The target is ribosomal protein L31e from Microsporidia. An antibody Fv is modelled against a site made mostly of helices and loops, where basic side chains lie among aromatic ones.

Target sequence: MTIIKDYKPLELTLNIRKLTKNDSWRWKTRQAMKRIKKFVLKYYKTEADVVISPELNKEMFKHGMKNPPSKVRVRIEPTVSAKDANRRVFRLSHVVVGSFKGLATEAVVE

Starting Fv: VH: EVKLHQSGAELVNPGASVKISCKAPGYLSTHPEMEWVKQRPGHGLEWIGEIDLKDGDTNYNEKFKDKATFTADTSSNTAYMQLSSLTSDDSAVYYCAKSFYSYWGQGTTVTVSS VL: DIELTQSPSSMYASLGERVTITCKASQDDLSYFNWFQQKPGKSPKTLIYHDEYLADGVPSRFSGSGSGQDYSLIISSLEFEDMGIYYCLQEGMDIYTFGGGTKLELK

Numbering is sequential along each chain. H: and L: mark the binder's heavy and light chains, and target residues have no prefix. The site spans two stretches, W25 to K34 and I52 to K66. All structures are model-generated, and the effects on binding are predicted from them, not measured. Each variant is made from, and compared with, the best design so far, called the template.

## Variant 1: L:D29E and L:E91D

L:D29 in CDR-L1 forms a salt bridge with K34, and the backbone of L:E91 in CDR-L3 hydrogen-bonds to R30. With one acid lengthened and the other shortened, the variant ranks far lower. No reliable pose emerges. Both charges are preserved, so altered side-chain reach is a plausible cause.

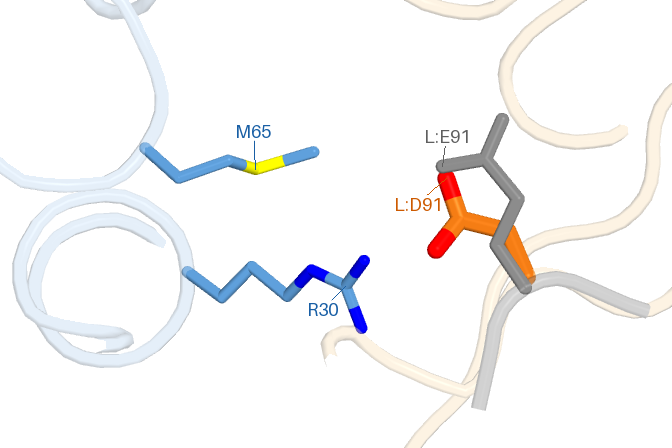
L:E91D near R30 and M65, overlaid on the template's pose, with the old side chain gray, the new one orange and target residues blue. These views use one predicted model apiece and draw its polar contacts as dashes; the text goes by what most predictions agree on, which may be fewer bonds.

## Variant 2: H:D57Y and L:M93R

In CDR-H2, H:D57 pairs with the charge of R26, while L:M93 in CDR-L3 rests against W27. Predicted affinity rises, and this variant becomes the template.

H:Y57 lies against W25 and R26 and hydrogen-bonds to R26. L:R93 keeps the W27 contact and adds a hydrogen bond through its own backbone. Nearby, L:D94 gains a salt bridge with R26, and L:L30 now meets W27 and R30. Fuller coverage of this target loop probably helps, though neither replacement is tested alone.

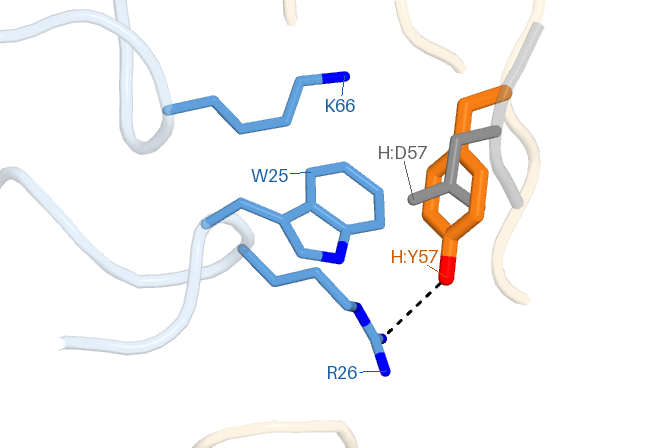
H:D57Y with W25, R26 and K66.

## Variant 3: H:D52Y and L:L30Q

H:D52 in CDR-H2 makes a salt bridge with K66. L:L30 in CDR-L1 sits against W27, R30 and Q31, its backbone bonded to R30. Predicted affinity falls sharply, and the Fv cannot be placed with confidence. Losing a charge pair, making a nonpolar contact polar, or both could be responsible.

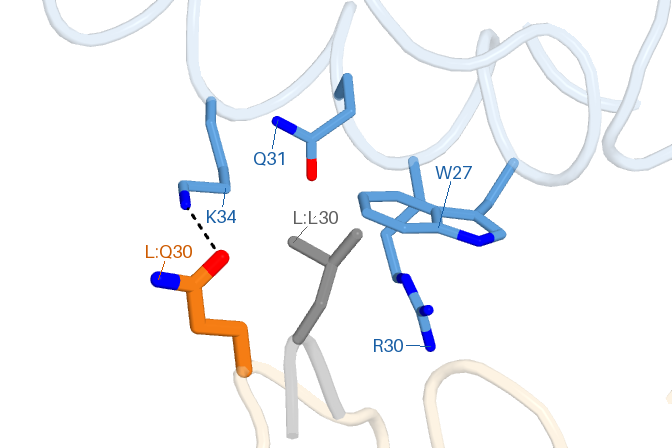
L:L30Q among W27, R30, Q31 and K34.

## Variant 4: H:T30D and L:H50L

H:T30 in CDR-H1 hydrogen-bonds to the K62 backbone and touches H63. L:H50 in CDR-L2 hydrogen-bonds to N57 and leans on F61. The pair of replacements ranks much lower, with no dependable pose. Leucine's side chain cannot hydrogen-bond and aspartate lacks threonine's hydroxyl donor, so either polar contact may be lost.

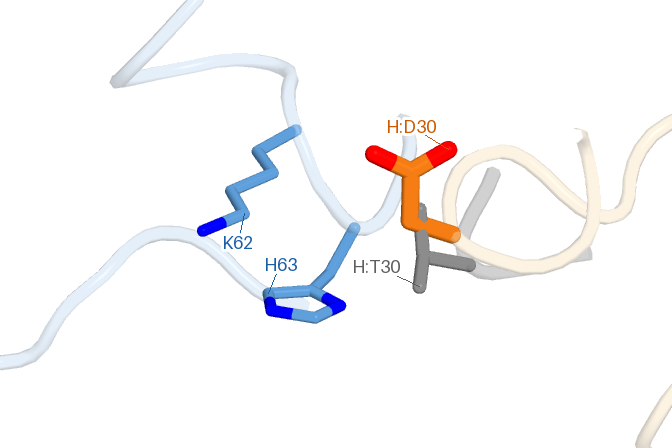
H:T30D beside K62 and H63, superimposed on the template's pose.

## Variant 5: L:L30V and L:R93Y

Both old residues touch W27, and L:L30 also lies along R30 and Q31. The result is a large fall in predicted affinity and an uncertain placement. Valine may be too short to cover the leucine's patch, or a rigid tyrosine may fit poorly beside W27.

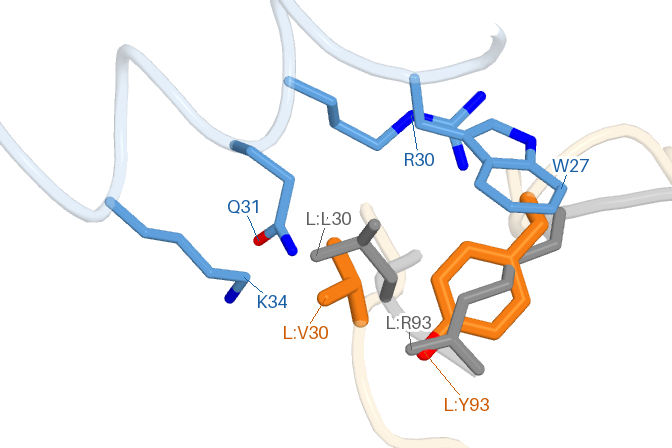
L:R93Y and L:L30V in the template's pose, with W27, R30, Q31 and K34.

## Variant 6: L:Y32P and L:D94E

L:Y32 in CDR-L1 contacts R30 and F61, and L:D94 in CDR-L3 is paired with R26. This variant ranks far lower than the template, and its contacts cannot be assigned. Proline may distort CDR-L1, while the longer acid may sit less well against R26.

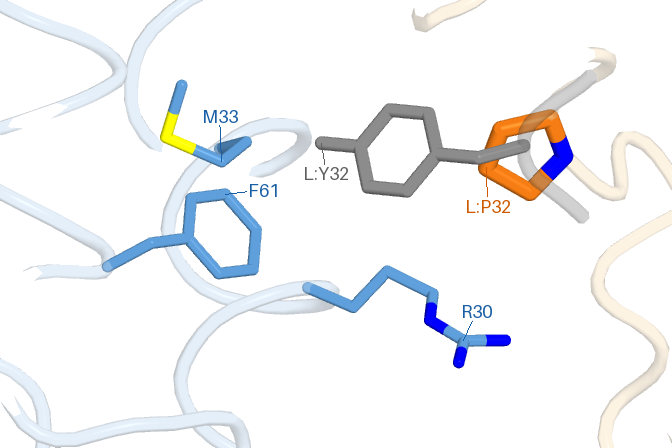
L:Y32P near R30, M33 and F61, overlaid on the template's pose.

## Variant 7: H:F100M and L:Y32F

H:F100 in CDR-H3 lies against F61 and M65, and L:Y32 touches F61 and R30. Predicted affinity falls steeply, leaving no trustworthy model of the complex. Both replacements are chemically mild, but together they may disturb the packing around F61.

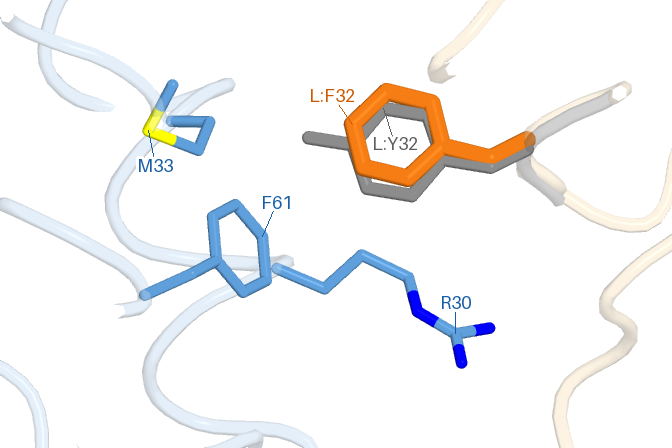
L:Y32F placed in the template's pose, with R30, M33 and F61.

## Variant 8: L:L30R and L:R93T

Arginine replaces the leucine that covers W27, R30 and Q31, and threonine replaces the arginine lying on W27. The design ranks much lower and finds no settled pose. A positive charge beside R30 is probably unfavorable, and threonine offers the tryptophan less surface.

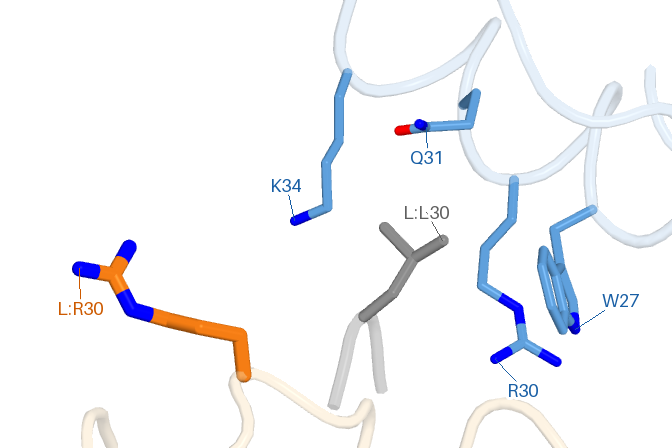
L:L30R among W27, R30, Q31 and K34, superimposed on the template's pose.

## Variant 9: H:Y57I and L:Y32F

H:Y57 covers W25 and hydrogen-bonds to R26, while L:Y32 meets R30 and F61. Without these tyrosines, predicted affinity falls a long way and the pose is unresolved. Isoleucine cannot supply a side-chain bond to R26. L:Y32F has now appeared in two large losses, which casts suspicion on it, although the contacts do not show why it would hurt.

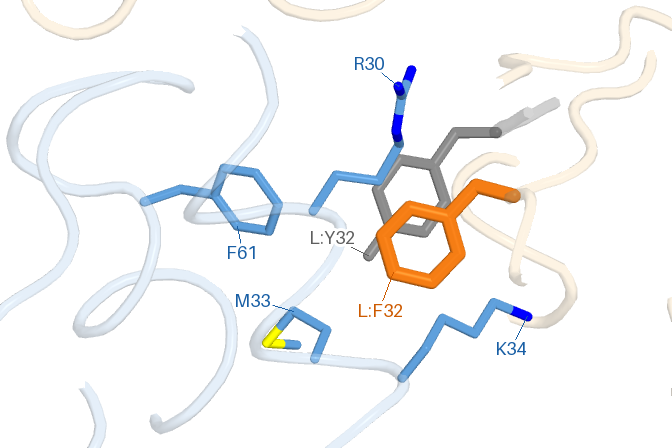
L:Y32F with R30, M33, K34 and F61.

## Variant 10: H:H31Y and H:S99G

H:H31 in CDR-H1 touches G64, whereas H:S99 in CDR-H3 has no consistent contact with the target. The variant ranks higher, and both replacements pass into the template.

H:Y31 lies against K62, and its neighbor H:P32 gains contact with H63 and G64. The larger ring may seat CDR-H1 better on this part of the target, or glycine may help indirectly by letting CDR-H3 adjust.

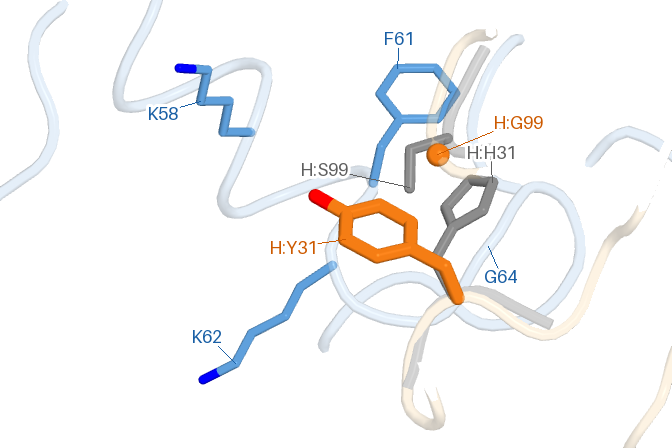
H:H31Y and H:S99G with K58, F61, K62 and G64.

## Variant 11: H:Y31L, L:Y49L and L:G92Q

H:Y31 rests on K62, and the framework residue L:Y49 only grazes P54, N57 and K58. L:G92 in CDR-L3 bonds to R30 through its backbone. Predicted affinity falls sharply, with no reliable placement. A side chain at L:92 could disturb the backbone that holds R30, though the loss of either ring may also matter.

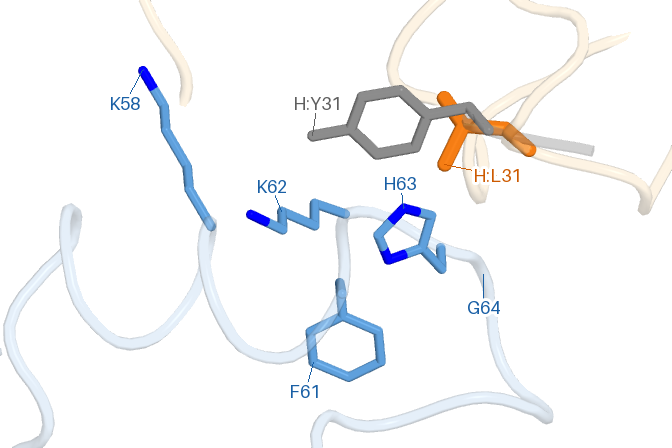
H:Y31L near K58, F61, K62, H63 and G64.

## Variant 12: L:L30F, L:H50Q and L:Y53Q

In this template L:L30 touches W27, R30, Q31 and K34, and L:H50 engages N57 and F61. L:Y53 in CDR-L2 lies across I52, P54 and N57 and hydrogen-bonds to the I52 backbone. This combination ranks far lower, and its pose is uncertain. Phenylalanine may crowd the leucine's site, and the glutamines give up ring surfaces that probably suit the helix carrying N57.

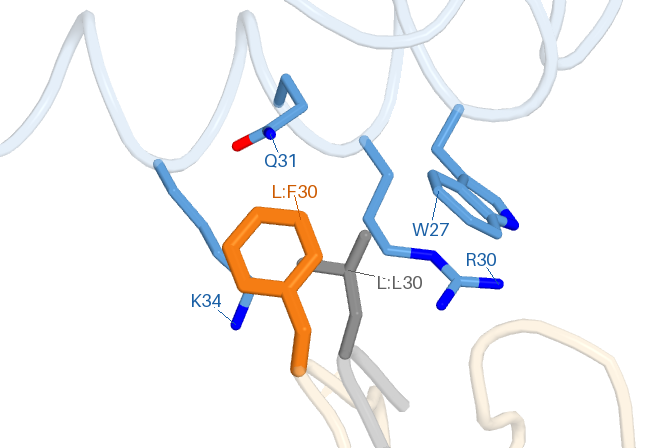
L:L30F with W27, R30, Q31 and K34.

## Variant 13: H:D52Y and L:Y53L

These replacements remove an acid paired with K66 and the tyrosine that spans I52, P54 and N57. Predicted affinity falls.

The pose shifts. H:Y52 touches G64 and M65 in place of the salt bridge, and L:L53 keeps P54 and N57 but loses I52. H:T30 and H:Y31 pick up K58, and L:S31 bonds to K34. However, H:P32 leaves H63, H:Y57 leaves W25, and H:E33 loses its bond to the M65 backbone. The new contacts apparently do not make up for those lost.

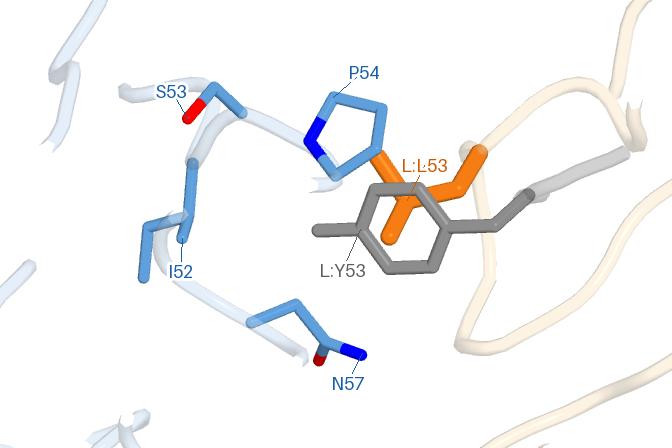
L:Y53L beside I52, S53, P54 and N57.

## Variant 14: L:Y32L, L:E91M and L:D94N

L:Y32 contacts R30 and F61, the L:E91 backbone bonds to R30, and L:D94 forms a salt bridge with R26. The variant ranks higher and takes over as the template.

L:L32 keeps R30 and F61 and also reaches M65. L:M91 retains the backbone bond, and L:N94 holds R26 by a hydrogen bond. Elsewhere, L:Y49 settles on K58 and the H:T30 backbone bonds to H63, while H:P32 loses G64 and L:R93 loses its bond to W27. Leucine may fit the nonpolar F61 and M65 patch better than a flat ring, but the three effects cannot be separated. Neither acid appears essential in this combination.

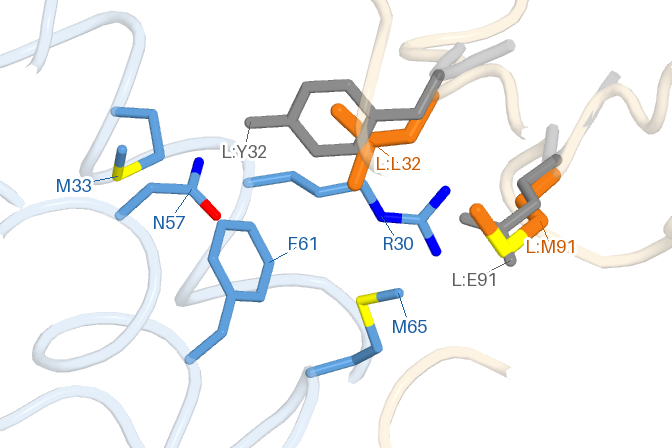
L:Y32L and L:E91M with R30, M33, N57, F61 and M65.

## Variant 15: L:Y53F, L:G92Q and L:R93W

L:Y53 bonds to the I52 backbone, L:G92 offers its own backbone to R30, and L:R93 lies on W27. Predicted affinity falls steeply, and no convincing pose is found. Phenylalanine lacks the hydroxyl for the I52 bond, glutamine may again strain CDR-L3, and tryptophan may be too bulky.

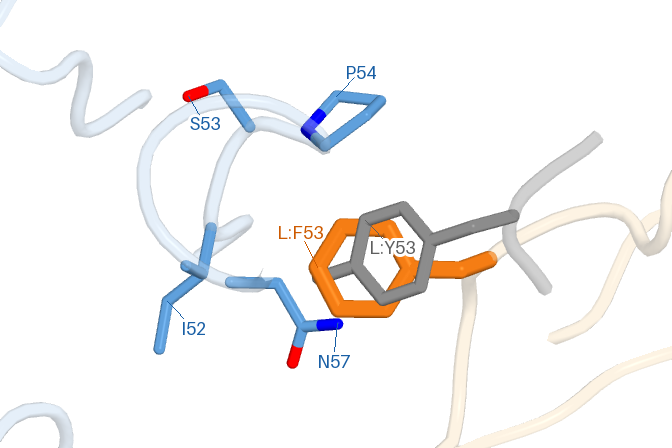
L:Y53F beside I52, S53, P54 and N57.

## What the target wants

The best design overall is variant 14, which ranks far higher than the start and has a confidently predicted interface. It carries H:H31Y, H:D57Y, H:S99G, L:Y32L, L:E91M, L:M93R and L:D94N.

Final Fv: VH: EVKLHQSGAELVNPGASVKISCKAPGYLSTYPEMEWVKQRPGHGLEWIGEIDLKDGYTNYNEKFKDKATFTADTSSNTAYMQLSSLTSDDSAVYYCAKGFYSYWGQGTTVTVSS VL: DIELTQSPSSMYASLGERVTITCKASQDDLSLFNWFQQKPGKSPKTLIYHDEYLADGVPSRFSGSGSGQDYSLIISSLEFEDMGIYYCLQMGRNIYTFGGGTKLELK

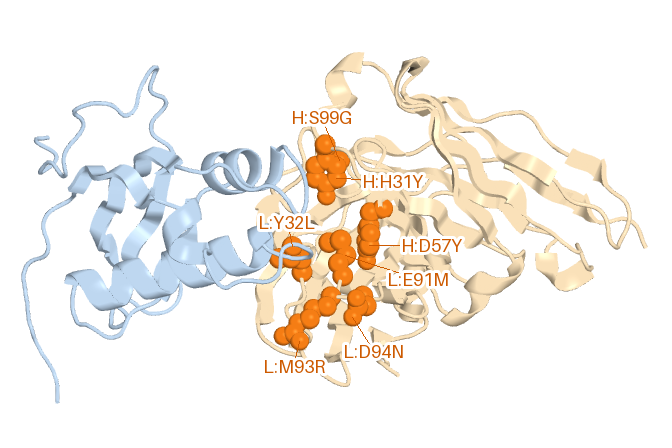
The whole final complex, with the target pale blue, the binder pale orange and side chains that differ from the start as orange spheres.

On the W25 to K34 stretch, the predictions favor packing combined with hydrogen bonds. That means tyrosine at H:57 for W25 and R26, a small polar residue at L:94 for R26, arginine at L:93 against W27, and leucine at L:30. The backbones of L:L30, L:M91 and L:G92 hold R30, and leucine at L:32 links it to F61 and M65.

On the I52 to K66 stretch, they favor hydrogen-bonding rings at L:50 and L:53, and acids facing the lysines: H:D52 and H:D55 for K66, and L:D56 for K58. H:T30 through H:E33, including tyrosine at H:31, cover the loop from H63 to M65.

The predictions disfavor variants that replace L:L30 or L:H50, put glutamine at L:92, remove the L:Y53 hydroxyl or trade H:D52 for tyrosine. Every replacement is tested alongside others, so these preferences are inferences. Although the site is basic, two of the improvements remove acids, which suggests that fit and hydrogen bonding can stand in for charge around R26 and R30.